# Fitting a nanobody to the helices of a YgjP-like protein

A helical surface that mixes oily and polar side chains poses a chemical problem. A binder has to cover the hydrocarbon while offering hydrogen bonds to any polar groups it takes away from water. Here that surface belonged to a YgjP-like metallopeptidase domain-containing protein, and the binder was a nanobody. All structures and binding changes were computed, and none was measured.

The target sequence: MSSLIYLQGYPESLLSQVRTLIEQQRLAEVIHQRYPSAHGITSDKALYDYALDIKNQALRNAPPLNKVIYDSKIKVMKHALGLHTAISRVQGGKLKAKAEIRVATIFRQAPEAFLRMIVVHELAHIKEKDHNKAFYQLCCHMEPQYHQLEFDTRLWLTAQALEGHAG

The starting nanobody: DVQLQESGGGSVQAGGSLTLSCTASGLNRGLSFMGWYRQAPGKERELIATINFEGTTSYKDSVQGRFIITRDNTGDNTKSTVTLQMNRLKPEDTAVYYCNTYDLSTRKETWGQGTRVTVSS

A model of the two together, with the target as the first chain:
């Protein structure tokens, strides 16, 4: 069995508990009980408006947001804790640089909490390139439950991967 | 900071019962896991039972059907008491039992100091 690729960096005591849920086929059930409904933010326009609203409330001084789209070419990364989701690059090297955010299409059908986590994560990258203390402080400023949502998103991705292999 | 207080260990004859208790304070209110681990002499620490904030439980096969984990949170969910009811105890259950939790927001793992359970044949 491949390792829990979306959960790298968490302590073994926590990973052991997740493995128990997987063995008992309860992982998807636990996630569904807390996050029962997919969001309705399915178009690129709706996604842009969603991200812009968060940016305007919390990151007014950041560079302008040029593009936010779902992108089928964005894969959820298997390495590095802060790069395990869709990665948007702020165009570097331009004094008038405009931010672009690309979200993996798997999030089109996610609970809103997980979409919110990804958008907050990518918005924080407008100001902080590395996953340092300042980056997580921005994430928590935009979304106080950020760390819980990140963990739950990683559980959801794990459950999705397991269902794909079973199907 | 999360703080754990464990109690309820002791000595019992095979076939007997004990109840362990772990009171955690300063908890994160999210999707967190609390678990009971044990470490027998000369062996590695092993996870034996877990319970999440919603009350979903899991058990290692060697204790399934004999041990029952329950969780009682305070009204504001910053305190929880997790109980491990251990029935039909066997000499193989002799170990130091530890309560554990992980706080996602601080990324701190917290362990209790352990409580000894001795089961005589």

Numbering runs sequentially along each chain and follows no antibody scheme. Each round edited the current lead, the best design up to that point.

## The loops around target Leu14 and Gln17

The first round combined T50V, F53S and Y102L. In the binder's CDR2, Thr50 rested against target Gln17 and Phe53 had no consistent partner, while Tyr102 in CDR3 covered target Tyr10, Pro11 and Leu14. The variant underperformed the starting design in silico. It could not be placed reliably on the target, so the loss of a hydroxyl and two aromatic rings was only a possible explanation.

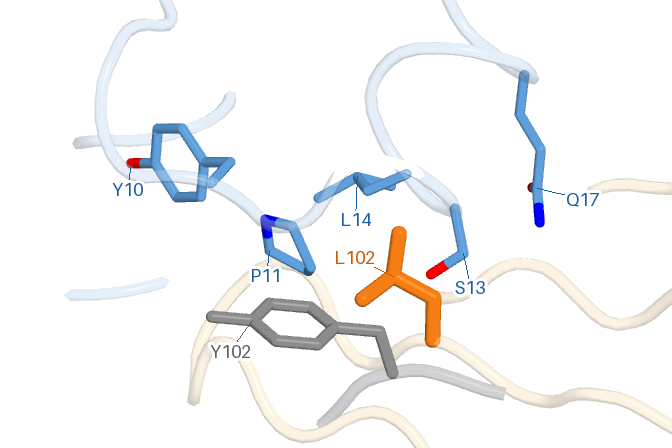
Y102L laid onto the earlier pose, with the old side chain gray, the new one orange, and target residues including Tyr10, Pro11 and Leu14 blue. In every panel, a dashed line is a polar contact in that particular model; some don't hold up in repeat predictions, and the text doesn't count them.

Round two tried N52D, F53Y and Y102R, changing binder Asn52, which grazed target Val30, along with the same two aromatics. This set was predicted to be damaging, and no dependable binding geometry emerged. Arginine may have been a poor match for the largely nonpolar patch under Tyr102, but its effect could not be separated from the others.

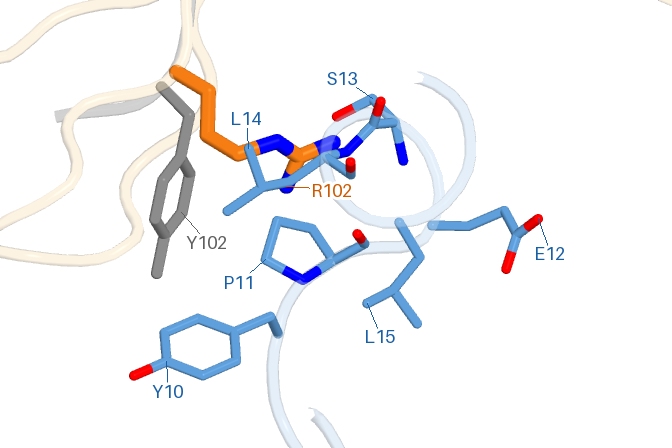
Y102R superimposed on the earlier pose, near target Tyr10, Pro11 and Leu14.

Next came L31Y with Y102W, enlarging both side chains. Binder Leu31 lay against target Arg34 and Asp152, and its backbone hydrogen-bonded to target Gln148. The pair underperformed in silico, leaving the starting design as the current lead. With no trustworthy complex to inspect, crowding by the larger rings remained a guess.

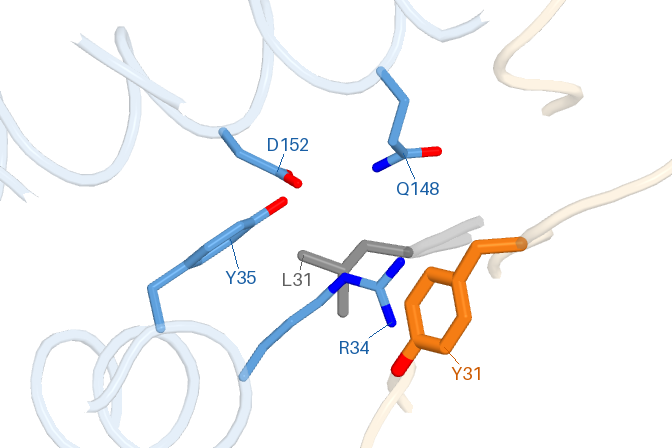
L31Y laid onto the earlier pose beside target Arg34, Gln148 and Asp152.

## The rim, from target Thr20 to His147

Round four paired S58T with S105H. Binder Ser58 sat against target Thr20, and Ser105 just brushed target His147. Together the edits were predicted to be advantageous, and both were kept. Thr58 still met Thr20, while His105 now packed against His147. The longer reach of the imidazole ring offered a plausible reason, although neither edit was tested alone in this background.

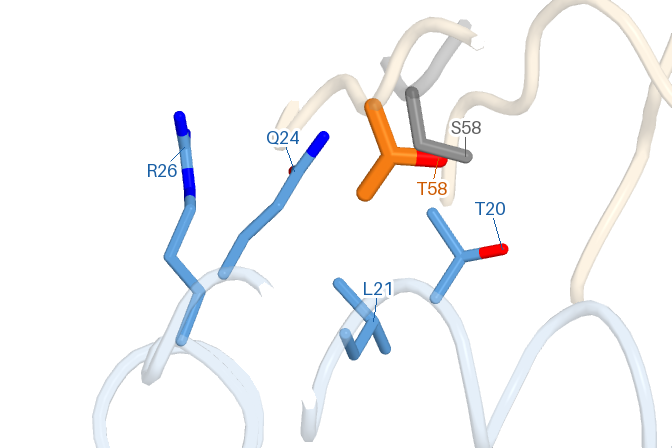
S58T among target Thr20, Leu21, Gln24 and Arg26.

In round five, N52H alone replaced the binder asparagine that skimmed target Val30. The variant outperformed the current lead in silico and took its place. His52 itself held no steady contact, but binder Phe53 now leaned on target Arg34, and the Thr57 backbone regained a hydrogen bond to target Arg26. A close approach between binder Arg29 and target Arg34, both positive, disappeared, as did Leu31's bond to target Gln148. The benefit therefore seemed indirect, perhaps a resettling of the loops.

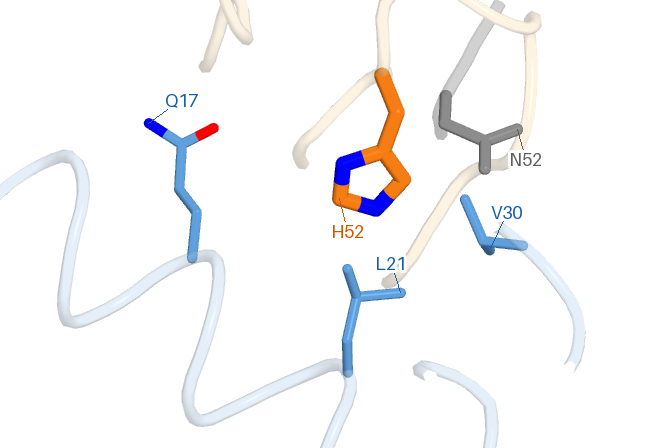
N52H with target Gln17, Leu21 and Val30.

Round six brought R29N, L104K and E109L. Binder Arg29 lightly touched target Gln145, Leu104 nestled against target Tyr10, Gln148 and Phe151, and Glu109 hydrogen-bonded to target Ser13. The combination was predicted to be severely damaging and yielded no reliable pose. Lysine may have paid a price for carrying charge into an aromatic patch, and the side chain of Leu109 could not have accepted the serine's hydrogen bond.

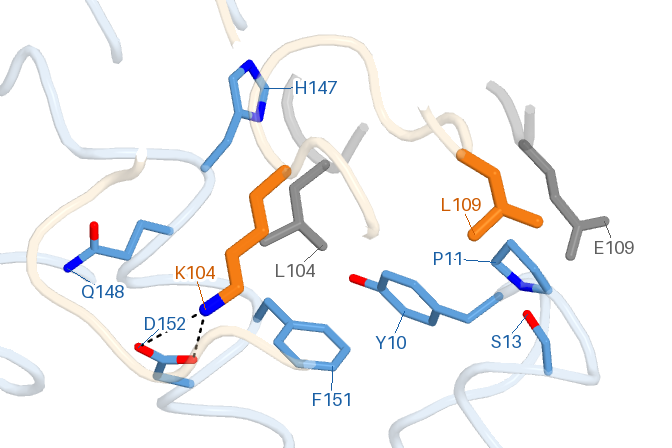
L104K and E109L with target Tyr10, Ser13, Gln148 and Phe151.

## CDR2 along target Thr20 to Arg34

Round seven made T58S, restoring serine where the binder's threonine touched target Thr20, Leu21 and Gln24. In silico, this outperformed the current lead, and it was carried forward. Ser58 kept those neighbors and added a hydrogen bond to Thr20. Binder Thr50 and Gln64 gained bonds to target Gln17 and Gln24, respectively, while Phe33 lost contact with target Gln17 and Phe53 with target Arg34.

Serine may have allowed better hydrogen-bond geometry. Since the opposite edit had been part of an earlier gain, either His105 had supplied that gain or the preference here depended on the surrounding sequence.

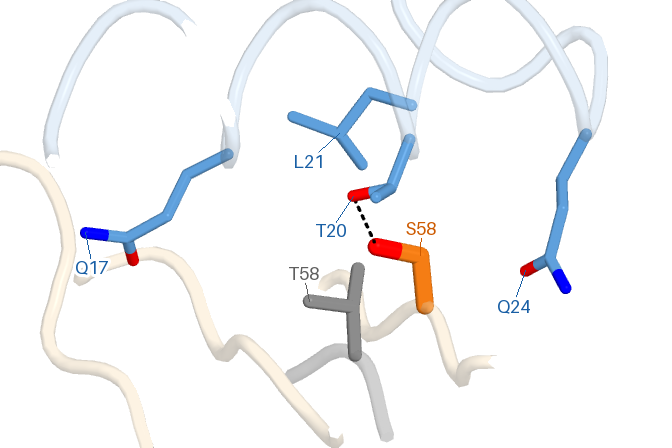
T58S beside target Thr20, Leu21 and Gln24.

Round eight combined F53Q, E54I and Y59S. Binder Phe53 again lacked a steady partner, Glu54 touched target Gln33 and formed a salt bridge with target Arg34, and the Tyr59 backbone bonded to target Gln24. The trio was predicted to be advantageous and gave the new current lead.

Ile54 lay across target Val30 and Gln33, Gln53 grazed Arg34, and Ser59 kept the backbone bond. Binder Phe33 gained packing against target Gln17 and Val18, and binder Asn100 bonded to Gln17, although Thr56 and Gln64 lost their bonds to target Gln33 and Gln24. Salt bridges near solvent are often worth little, so nonpolar packing may have been a good trade, but no single edit could claim the credit.

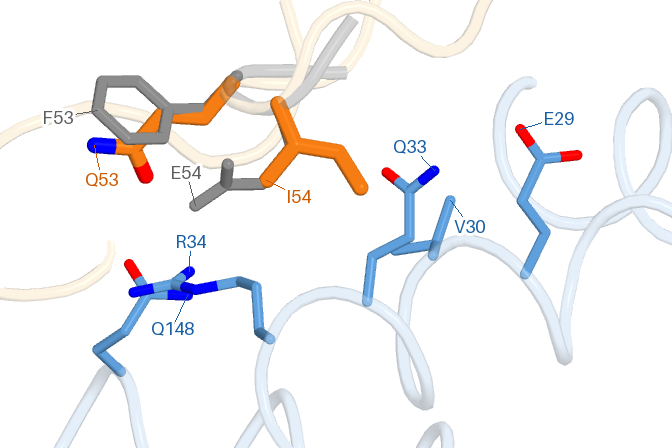
E54I and F53Q facing target Val30, Gln33 and Arg34.

## The center of the interface and its CDR2 flank

Round nine introduced F33Y and G35R into CDR1. Binder Phe33 sat among target Leu14, Gln17, Val18, Leu21 and Phe151, and the Gly35 backbone bonded to Gln17. The variant underperformed by a wide margin in silico, with no credible placement on the target. Both edits added bulk and polarity where space was probably scarce.

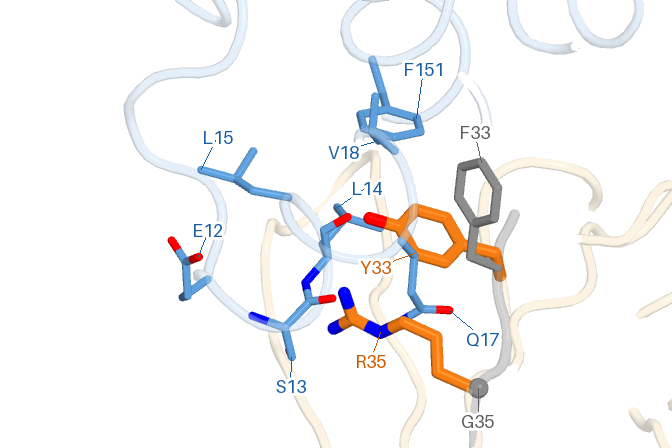
F33Y and G35R overlaid on the earlier pose, with target Leu14, Gln17, Val18 and Phe151.

In round ten, T57A trimmed a binder residue whose backbone bonded to target Arg26. The edit was predicted to be tolerated, with about the same result as the current lead, and was not adopted. Ala57 made the same bond, presumably because that interaction needed only the main chain.

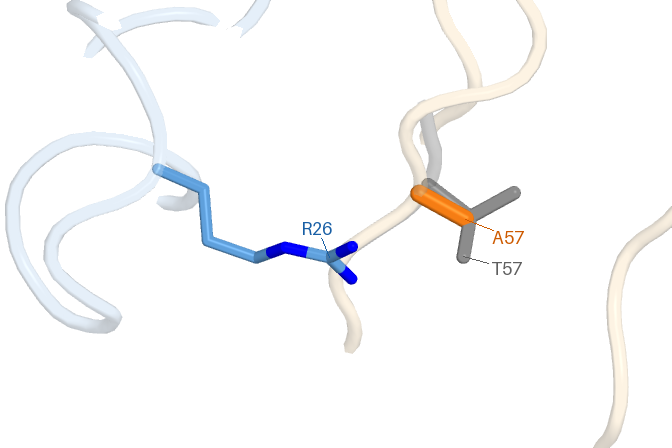
T57A next to target Arg26.

Round eleven joined Q53F to R107M. Binder Gln53 only brushed target Arg34, whereas Arg107 lay against target Tyr136. These edits were predicted to be strongly damaging. Phe53 packed against Arg34, but Met107 found no lasting partner, and binder Ser32 lost its hold on target Gln148 and Phe151. Binder Thr56 switched its hydrogen bond from target Glu29 to Gln33, while Leu31 and His105 regained contacts with target Gln148 and His147. The losses apparently outweighed the gains, though either edit could have been responsible.

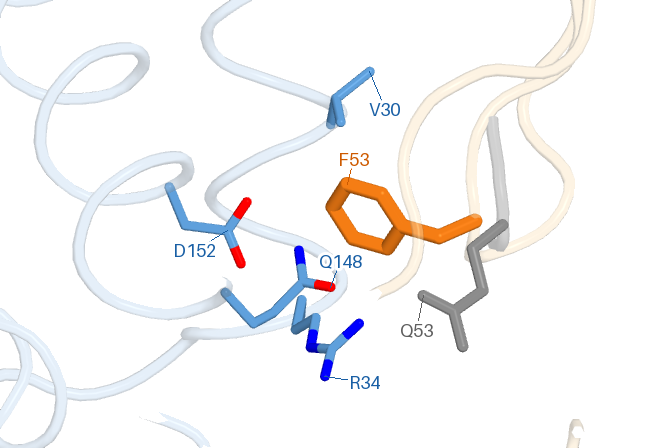
Q53F near target Val30, Arg34, Gln148 and Asp152.

Round twelve tested F33Y alone, adding one hydroxyl to the binder ring that sat among target Leu14, Gln17, Val18, Leu21 and Phe151. It greatly underperformed in silico. Tyr33 kept Leu14 and Phe151 and bonded to target Arg34, but left Gln17, Val18 and Leu21. The binder's Ser32 contacts and Gly35 backbone bond also vanished. Satisfying the hydroxyl seemed to draw the ring out of its hydrophobic seat, at a cost that the new hydrogen bond did not repay.

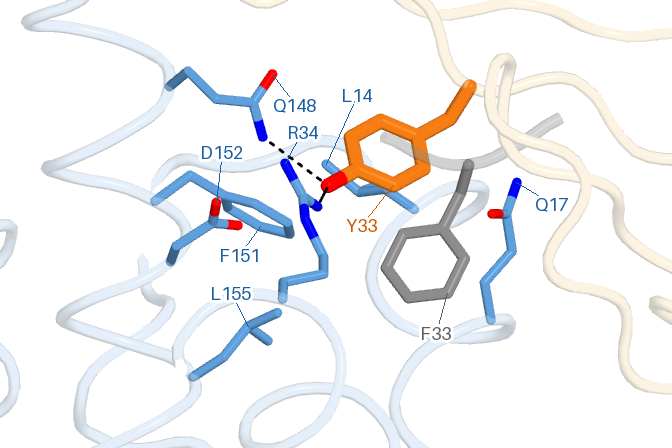
F33Y with target Leu14, Gln17, Arg34 and Phe151.

With S59Y, round thirteen returned tyrosine to a binder position that held target Gln24 through its backbone. The change was predicted to be tolerated, essentially a tie, so the current lead kept serine. The backbone bond persisted, and binder Gln64 regained its own bond to Gln24. This side chain appeared to matter little, suggesting that round eight's gain had come from position 53, position 54 or both.

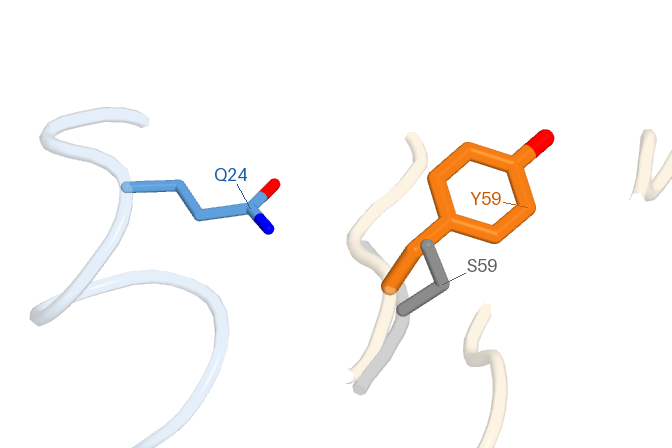
S59Y alongside target Gln24.

## Around target Ser13, Gln17 and Tyr10

Round fourteen made N100D, where the binder's asparagine hydrogen-bonded to target Ser13 and Gln17. The edit was predicted to be highly damaging, and the complex could no longer be modelled with confidence. Aspartate has nearly the same shape but lacks the amide's hydrogen-bond donor and carries a negative charge. Either difference could have upset this polar junction.

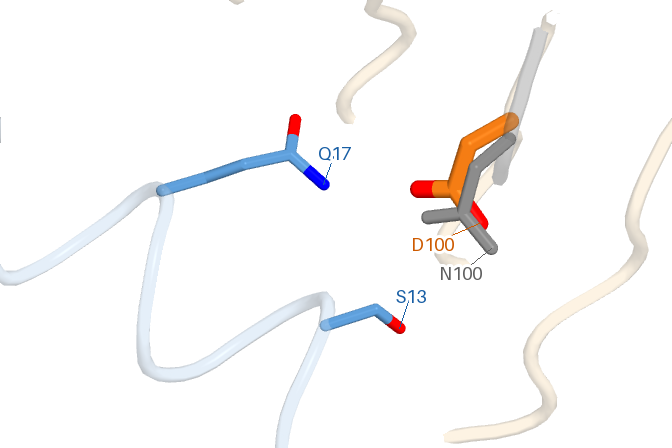
N100D placed on the earlier pose, with target Ser13 and Gln17.

In round fifteen, G35F put a ring on the binder glycine whose backbone bonded to target Gln17. In silico, the variant underperformed badly. Phe35 did reach target Ser13, Leu14 and Gln17, but the nanobody shifted, pulling Phe33 off target Val18 and Ser32 off target Gln148 and Phe151. Consistent with the earlier arginine variant, glycine's value probably lay in letting the surfaces approach closely.

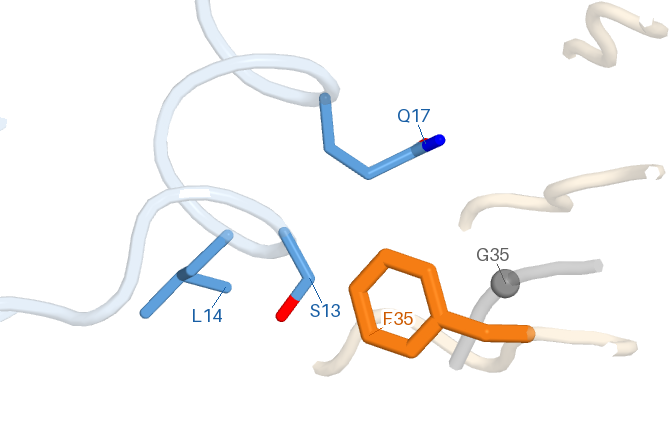
G35F against target Ser13, Leu14 and Gln17.

Round sixteen combined Y102I and L104W. Binder Tyr102 covered target Tyr10, Pro11 and Leu14, and Leu104 touched target Tyr10, His147, Gln148 and Phe151. The pair was predicted to be very damaging and was dropped. Both new residues lost Tyr10 while keeping their other partners, and Ile102 added target Ser13. The hydrogen bonds from binder Ser32 and Gly35 disappeared, as did Phe33's contact with target Gln17. Fresh contacts from binder Phe33, Tyr37 and His105 did not compensate, suggesting that shape mattered here as well as hydrophobicity.

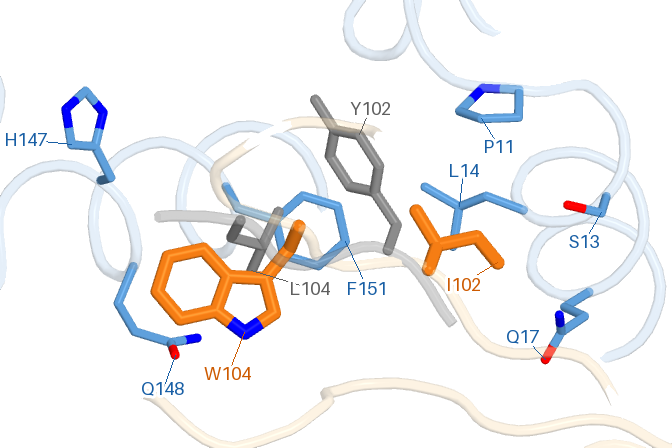
L104W and Y102I with target Pro11, Leu14, His147 and Phe151.

## What the target asked of a binder

The best design overall came from round eight and far outperformed the start in silico, with a confidently predicted interface. It carried N52H, F53Q, E54I, Y59S and S105H, with position 58 back at serine.

Its sequence: DVQLQESGGGSVQAGGSLTLSCTASGLNRGLSFMGWYRQAPGKERELIATIHQIGTTSSKDSVQGRFIITRDNTGDNTKSTVTLQMNRLKPEDTAVYYCNTYDLHTRKETWGQGTRVTVSS

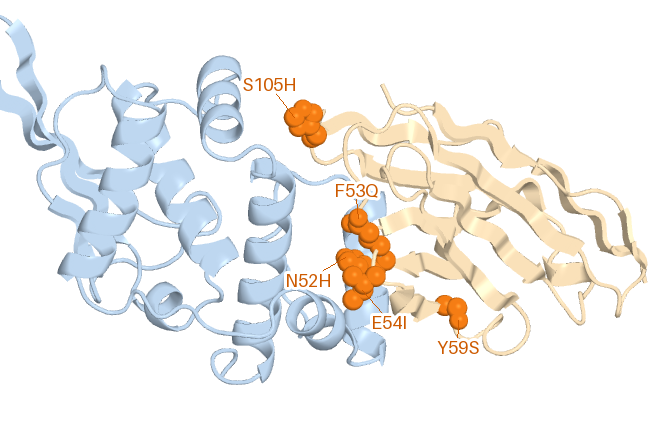
The whole final complex, with the target pale blue, the binder pale orange and the side chains that differ from the start as orange spheres.

At the center, the predictions favored a plain aromatic ring, binder Phe33, against target Leu14, Val18, Leu21 and Phe151. Beside it they favored tiny Gly35 and a neutral amide, Asn100, bonded to target Ser13 and Gln17. Single edits supported all three choices, warning against a ring hydroxyl at 33, bulk at 35 and a negative charge at 100.

Combined edits gave less direct support for binder Tyr102 and Leu104 around target Tyr10, and for nonpolar Ile54 on target Val30. Along CDR2, the predictions also preferred His52 and a small hydrogen-bonding Ser58, while positions 57 and 59 worked through their backbones and accepted the substitutions tried.

Above all, the predictions favored keeping the central fit intact. Every heavily penalized variant that could be placed reliably had gained contacts somewhere, yet each had lost the bond from binder Ser32 to target Gln148. New contacts were best avoided when they came at the expense of CDR1's seat on the target.